How can a small helical protein hold a surface that mixes greasy side chains with charged loops? Nonpolar groups need close-fitting partners, while polar groups that give up water need new hydrogen bonds in return. The surface here belongs to replication protein RepB from Bacillota, and the binder is a 73-residue minibinder. All structures are computed, and every verdict on binding comes from assessing those modelled interfaces, with nothing measured.

Target sequence, possibly a single domain: MAKEQRSNKWAFLFYRESAPENYLEILEGFHIPFILSPWHDRDINRKTGELKKAHKHGAFFFDSLKSYNQVSELIKDKLKGPAHVEPIMSPKGMYDYFVHAENPEKTQYKIDDIEIGCGFELDKFLINNNNDAMIFYQLLLT

Starting binder: MERRRRLRRLLREYLKIYNNYYDDMEENGEKLKELAKEMLEVAGISTDIEFDSAAEAYDKLKRYSEEVLRERR

Co-folded model of the target and the binder:
């Protein structure tokens, strides 16, 4: 039996071509704090050189631990997005990825196009999170 | 010295995947879990390690790295 994974912070995505047009209304109805990237509609698949399907990355910030299945069902059933969801490794790293701030070789997206709801506090989020991967870079130098 | 060199090589590969994780969470998550397991095994942490997620693997590696750096003081 695989271990049941639990987290209060989950990453997901959905595609423009399959998501309901009223995705924001649907998300607001969950009453779960959320943040969404801009539409990534100009991303290039680095392996093939082809344009990726337009998509939004997103995250939920629950007030309690949730299982993979609980979160996956919300995305698949309500947003018609891929069932694969993931606990967040680094919230700041995810945020930076939303606009490709740390990926100058990729298409840049505007911070103004980020969407939030259900009481998500962006300023508090940015203050309270950092990129813990710096420990790995320190280890490489030793 | 060879063990340390192997760990550095694996960690560089890990960070390369990590920096592009959201390009494909499923594929890259599996790679990160495999790399984390390999690094821990090279470091002498002999366990039946199965990670449920890339985040679990990330946390385990971070804790190991903190212990290593603390011991080098």
């Amino acid at each position: 039996m695989a271990k049941e994974q639990r987290s209060n912070k989950w990453a997901f995505l959905f595609y423009r071509e399959s998501a309901p047009e009223n995705y924001l209304e649907i998300l607001e109805g969950f009453h779960i704090p959320f943040i969404l990237s801009p539409w990534h509609d100009r991303d290039i698949n680095r392996k093939t050189g082809e344009l990726k399907k337009a998509h939004k990355h997103g995250a939920f910030f629950f007030d309690s631990l949730k299982s993979y299945n609980q979160v996956s069902e919300l995305i698949k059933d309500k947003l018609k997005g891929p069932a694969h969801v993931e606990p967040i490794m680094s919230p700041k790293g995810m945020y930076d990825y939303f606009v490709h701030a740390e990926n100058p070789e990729k298409t840049q997206y505007k911070i103004d196009d980020i969407e939030i709801g259900c009481g998500f506090e962006l300023d508090k989020f940015l203050i309270n999170n950092n990129n813990d991967a710096m420990i790995f870079y320190q280890l490489l130098l030793t | 010295m060879e063990r340390r060199r192997r760990l550095r090589r694996l960690l560089r590969e890990y960070l390369k995947i990590y920096n592009n994780y959201y390009d494909d969470m499923e594929e890259n998550g599996e790679k990160l879990k495999e790399l984390a397991k390999e690094m821990l095994e090279v470091a002498g942490i002999s366990t039946d390690i199965e990670f449920d997620s890339a985040a679990e693997a990330y946390d385990k590696l971070k804790r190991y790295s903190e212990e290593v750096l603390r011991e080098r003081r």

Each trial edits the incumbent, the best design so far, and is compared with it.

Do R8I and A54G together weaken or strengthen the binder's predicted grip? They weaken it greatly. In the binder's first helix, R8 lies against target L140 and hydrogen-bonds to the backbone of target T142; isoleucine keeps only the packing. In the third helix, glycine all but loses the contact A54 makes with target M89. Binder L11 also leaves target L139 and L140. Either edit could be responsible, and neither is kept.

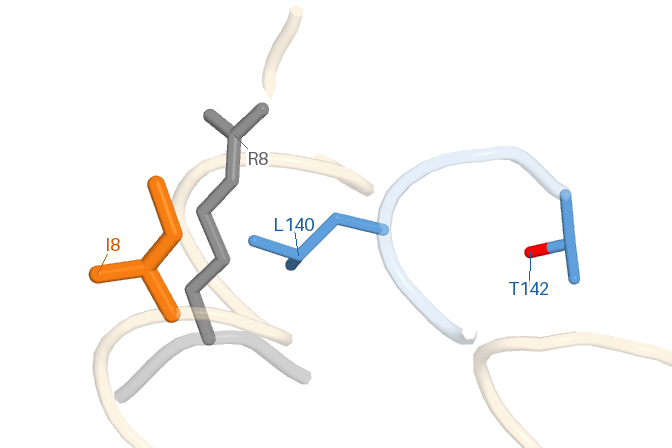
R8I beside target L140 and T142, with the old side chain gray, the new one orange and target residues blue. Throughout, dashed lines are the polar contacts of just the one model drawn; only those that persist from model to model count as bonds in the text.

In the model, do M25F and E26L tighten or loosen the complex? They loosen it drastically. In the binder's second helix, M25 rests on target A11 and E86, and E26 on target H84. The variant cannot be placed reliably, so its contacts are unknown and the two edits cannot be separated.

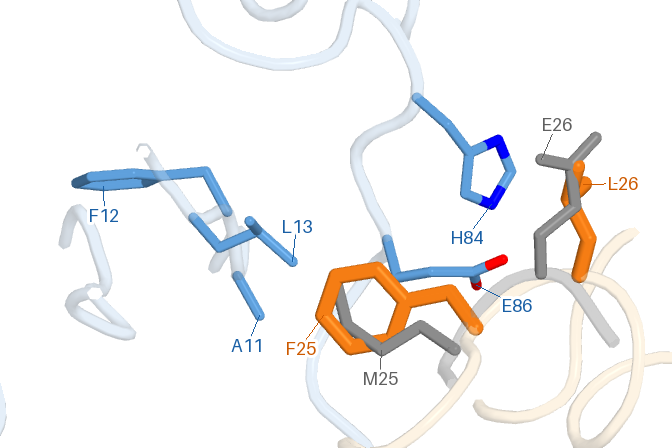
M25F and E26L with target A11, F12, L13, H84 and E86.

Suppose A55P and L61M are introduced. Is binding predicted to drop? Yes, steeply. Both sit in the binder's third helix, A55 against target P87 and M89, and L61 against target F136. No trustworthy arrangement emerges. Proline may distort the backbone, or methionine may fit less snugly than leucine.

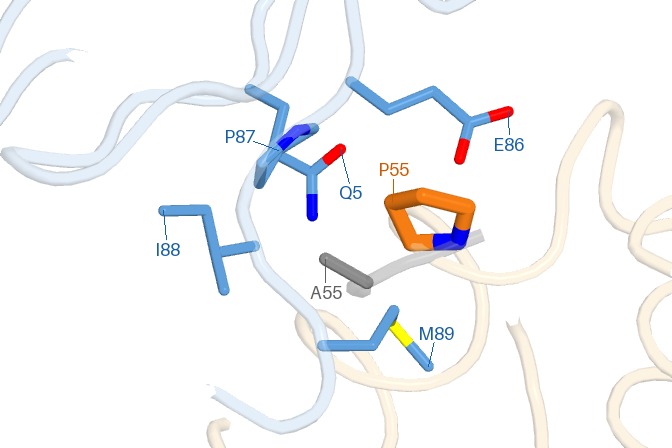
A55P with target Q5, E86, P87, I88 and M89.

Would I regret ordering A54I? Probably, since predicted binding is far worse. The binder's alanine meets target M89 with just a methyl group, and with isoleucine the model finds no dependable binding position. The likely reading is that a larger, branched side chain has no room here.

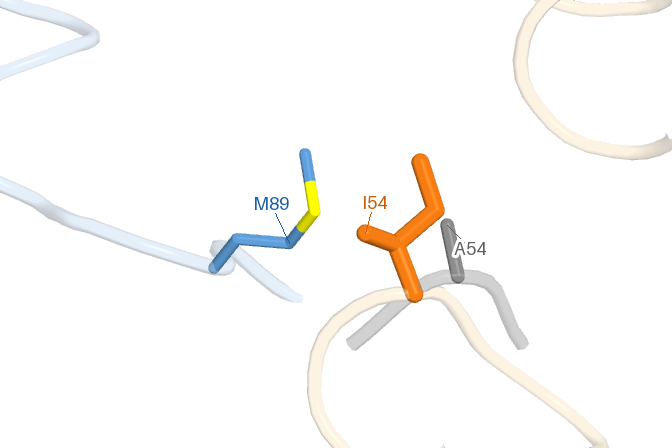
A54I near target M89, with the variant laid onto the earlier design's pose.

Might a variant with M25F and L69R be expected to bind more poorly? Yes, much more poorly. Phenylalanine again replaces the flexible binder methionine beside target A11 and E86, while arginine puts a charge where the third helix's L69 covers target I135, Q138 and L139. Both changes could hurt, but the modelled complex is too uncertain to tell.

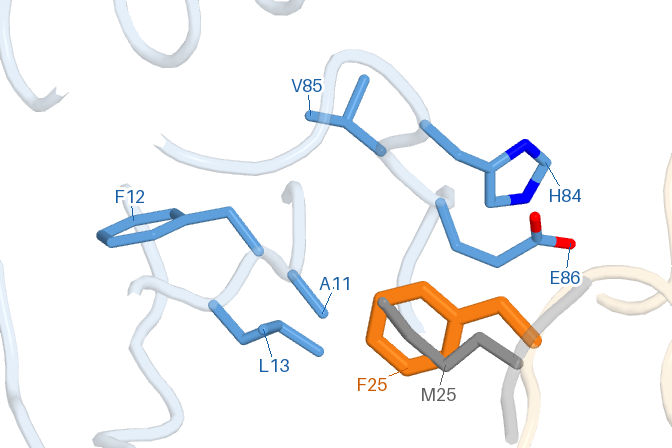
M25F with target A11, F12, L13, H84, V85 and E86.

Should S53N and A55E go into an affinity-maturation round? No, they are predicted to undermine binding severely. Binder S53, in the loop before the third helix, hydrogen-bonds to target Q5 and touches target P87. The new glutamate would put a charge against nonpolar target P87 and M89. That may be costly, though the lack of a credible placement leaves the cause open.

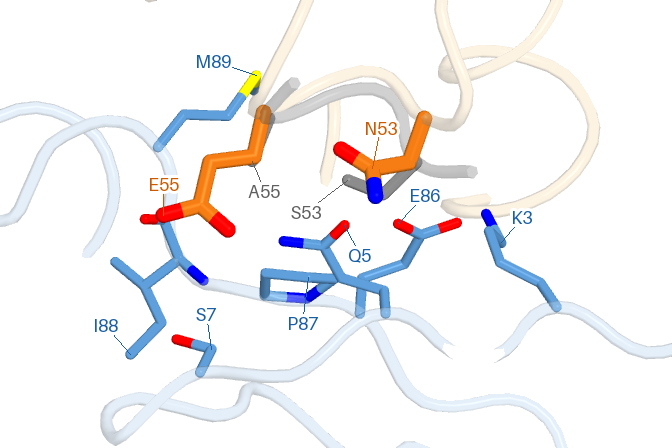
A55E and S53N with target K3, Q5, S7 and E86 through M89.

Do R12W and Y58F strengthen or weaken the modelled grip? They weaken it. In the binder's first helix, R12 leans on target L140, whereas tryptophan finds no lasting partner. In the third, F58 keeps the tyrosine's packing on target M89, D132 and F136, but lacks the hydroxyl that bonds to the backbone of target A133. Binder R8 also loses its hydrogen bond. Any of these losses may contribute.

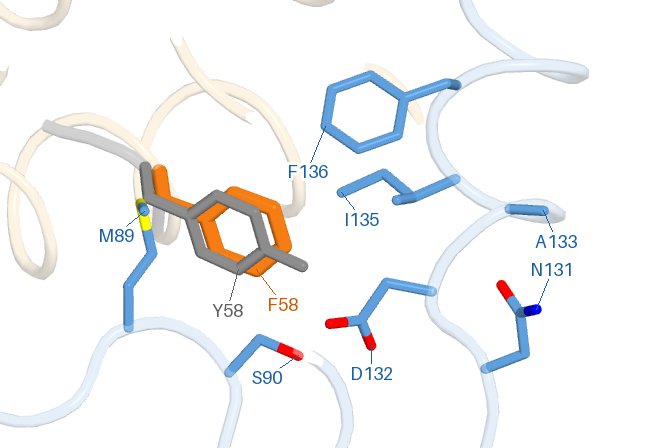
Y58F with target M89, S90, N131, D132, A133, I135 and F136.

Is the computed complex tighter or looser with R4S and A55M? It is looser. Near the start of the binder, serine gives up the hydrogen bond from R4 to the backbone of target T142 and only grazes target L140. Methionine adds target I88 to the alanine's partners, yet binder R8 loses its hydrogen bond and binder L11 leaves target L139 and L140. A gain in one place can accompany losses far away.

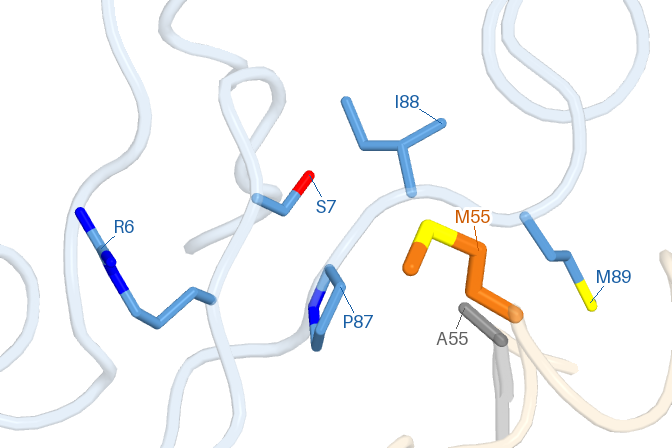
A55M with target R6, S7, P87, I88 and M89.

Assume R72L is made. Does predicted binding fall? No, it rises. At the end of the binder's third helix, arginine both touches and hydrogen-bonds to target T142. Leucine keeps only the packing, while binder Y58 gains a hydrogen bond to target D132. Perhaps a compact nonpolar group suits this edge better than a long charged one, though the contacts do not settle it. R72L is carried forward in the new incumbent.

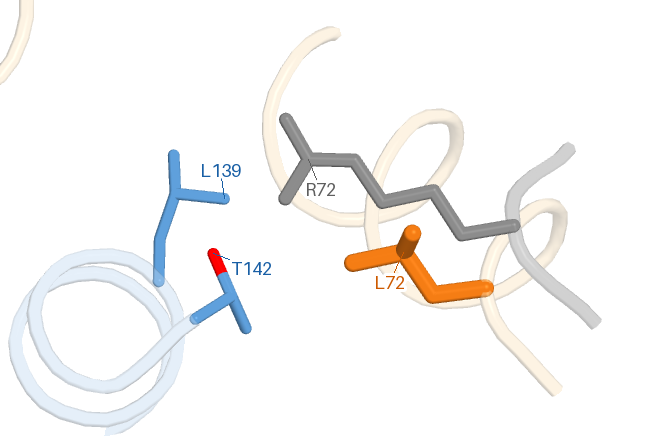
R72L with target L139 and T142.

Is L11M an order I would regret? Probably, as the model has binding getting worse. From the binder's first helix, L11 reaches target F136, L139 and L140. Methionine is just as much a nonpolar residue but misses target L139, suggesting that leucine's branched shape fills this patch better.

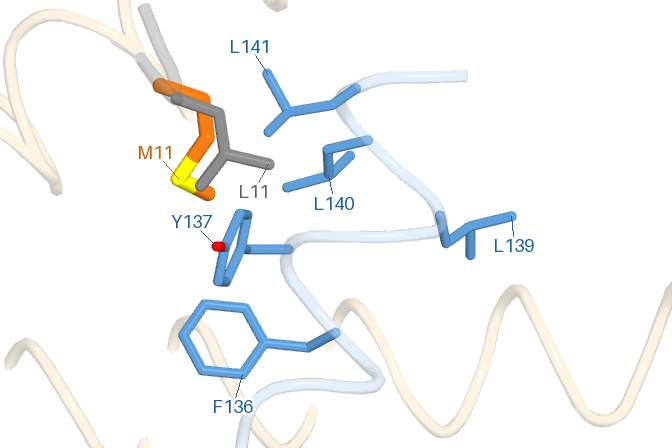
L11M with target F136, Y137, L139, L140 and L141.

Might L15F be expected to bind more poorly? Yes, poorer binding is expected. One turn along the same helix, binder L15 contacts target F136, Y137 and L140. Phenylalanine instead meets target M134, Y137 and Q138, and binder L11 is displaced from target F136, L139 and L140. The bulkier ring seems to shift how the helices meet.

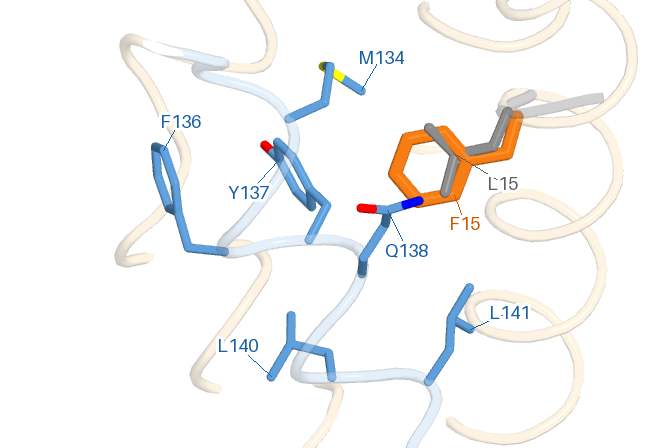
L15F with target M134, F136, Y137, Q138, L140 and L141.

Does E26K belong in an affinity-maturation round? It is optional, because predicted binding is about the same. Glutamate and lysine at this binder position both rest against target H84, so the sign of the charge appears to matter little. The incumbent keeps E26.

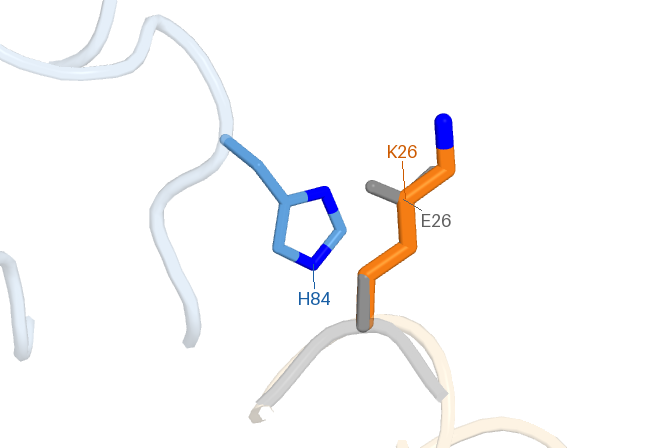
E26K beside target H84.

Would D23Q weaken or strengthen the computed grip? It would weaken it sharply. At the end of the binder's first helix, D23 forms salt bridges with target K52 and K106 and a hydrogen bond with target Y97. Glutamine is longer and neutral, and the variant has no convincing docked position. The short, negative side chain probably anchors this region.

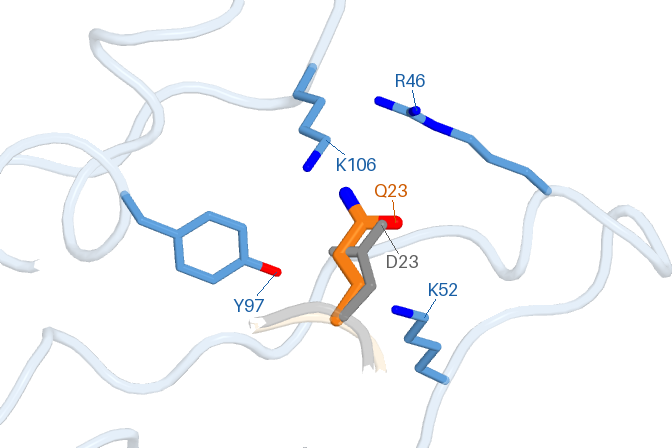
D23Q with target R46, K52, Y97 and K106, the variant laid onto the earlier design's pose.

Does L61Y tighten or loosen the modelled complex? It loosens it greatly. Binder L61 sits against the ring of target F136, and with tyrosine the binder can no longer be positioned with any certainty. A bulky, polar-tipped ring plausibly fits badly in that nonpolar space.

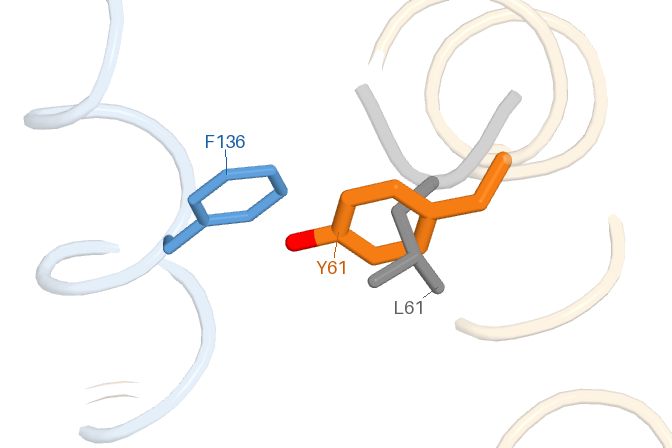
L61Y near target F136, with the variant laid onto the earlier design's pose.

If N20D and G29S are introduced, is binding predicted to drop? No, it is predicted to rise. In the incumbent's first helix, N20 only brushes target R46 and K106; aspartate forms salt bridges with both. In the second helix, serine supplies a hydrogen bond to target E86 where glycine has no stable contact. Binder Y21 also bonds to target E86, while binder Y58 lets go of target D132. Both edits make chemical sense, so the credit stays with the pair, which joins R72L in the incumbent.

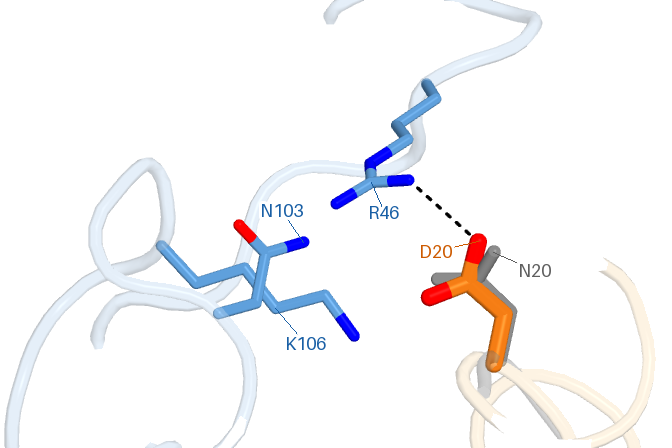
N20D with target R46, N103 and K106.

Would I be sorry to have ordered D52A? Not really, as predicted binding is essentially unchanged. Binder loop residue D52 touches target Q5 and lies near the like charge of target E4. Alanine removes that pairing, touches target K3 and Q5, and bonds to the latter through its backbone. These apparent gains bring no clear benefit, and D52 stays.

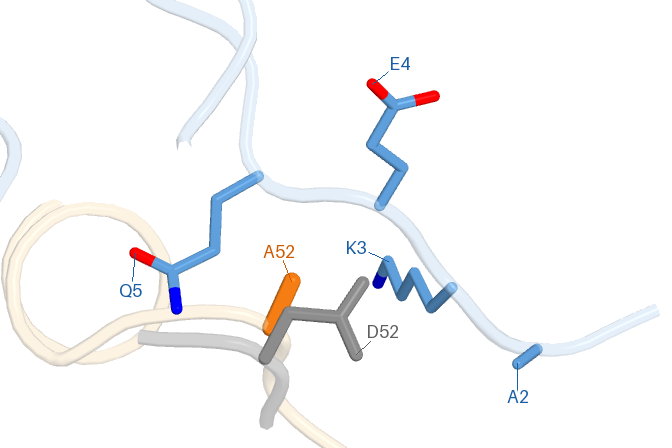
D52A with target A2, K3, E4 and Q5.

Should we expect poorer binding from A55V with K62Y? Yes, far poorer. In the binder's third helix, valine keeps the alanine's partners, target P87 and M89, while tyrosine trades the lysine's contact with target F136 for target A133 and I135. Binder R8 and R12 both come off target L140. The added bulk may unseat the binder, but neither edit is tested alone.

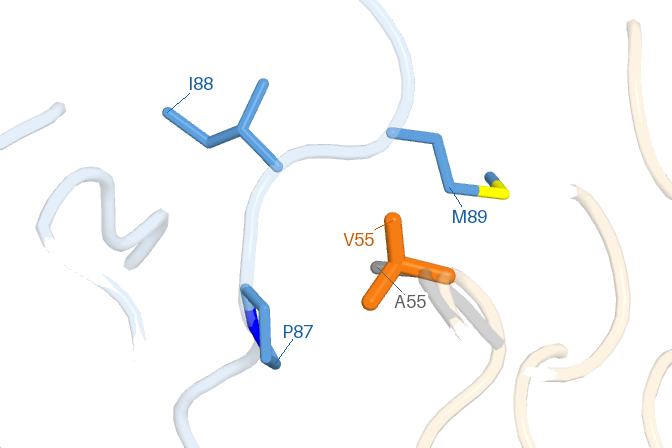
A55V with target P87, I88 and M89.

Should R8L and E26K be taken into affinity maturation? No, the prediction is that they undermine binding. Binder K26 still touches target H84. Leucine still touches target L140 but cannot hydrogen-bond to target T142, and binder L11 and R12 lose their packing on target L140. Since E26K alone is neutral on an earlier incumbent, R8L is the likelier cause.

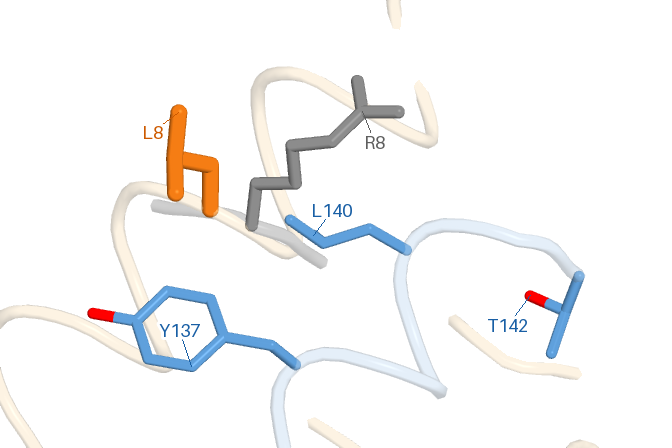
R8L with target Y137, L140 and T142.

Does M25Y weaken or strengthen the predicted grip? It weakens it greatly. Binder M25 lies on target A11, F12 and E86. Tyrosine keeps these, reaches target L13, and hydrogen-bonds to target H57 and the backbone of target F12. The richer contacts do not explain the result. Both M25F variants also fare badly, so a rigid ring may suit this position poorly.

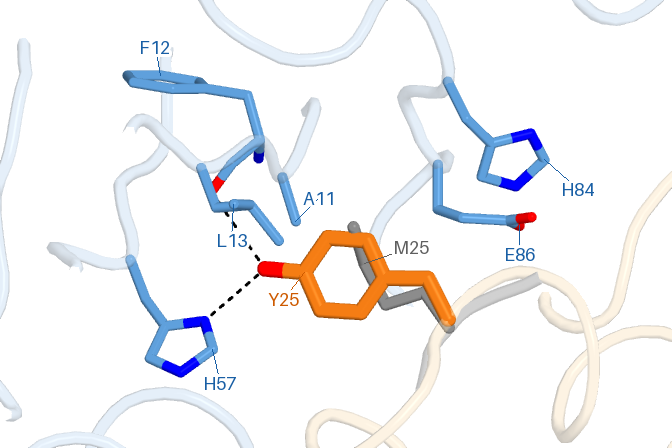
M25Y with target A11, F12, L13, H57, H84 and E86.

The best design overall carries N20D, G29S and R72L. It is predicted to bind far better than the start, and its interface is modelled with confidence.

Final binder: MERRRRLRRLLREYLKIYNDYYDDMEENSEKLKELAKEMLEVAGISTDIEFDSAAEAYDKLKRYSEEVLRELR

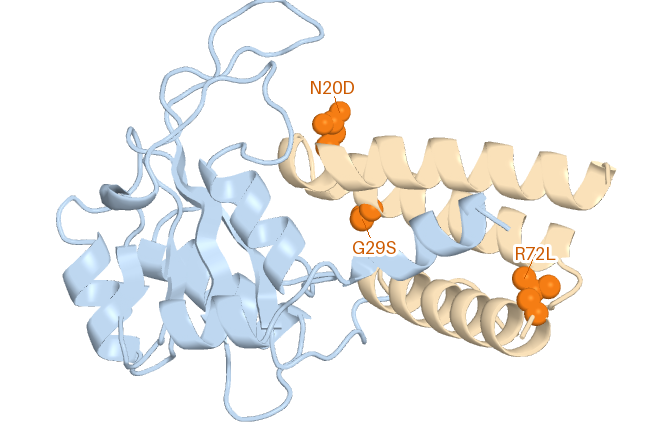
The final complex, with the target pale blue, the binder pale orange and the side chains that differ from the start as orange spheres.

The predictions favor a binder that covers the target's nonpolar stretch from I135 to L140 with close-fitting leucines. Binder L11, L15 and L61 converge on target F136, L69 covers target I135 and L139, and L72 rests on target T142. Methionine at binder position 11 and rings at 15 or 61 are best avoided. Binder R8 and Y58 add hydrogen bonds to the target backbone and look worth keeping, though they are only changed alongside other residues.

Around target P87 and M89, the models favor alanine at binder position 54 and, less certainly, at 55. Against the strand bearing target A11 and F12, they prefer the flexible binder M25 to an aromatic ring.

The target's basic loops call for negative charge, supplied by binder D23 and D20, while target E86 accepts hydrogen bonds from binder S29 and Y21. Binder positions 26 and 52 tolerate the changes tried. Overall, the predictions favor snug shapes and matched polar groups over extra bulk, even when that bulk adds contacts.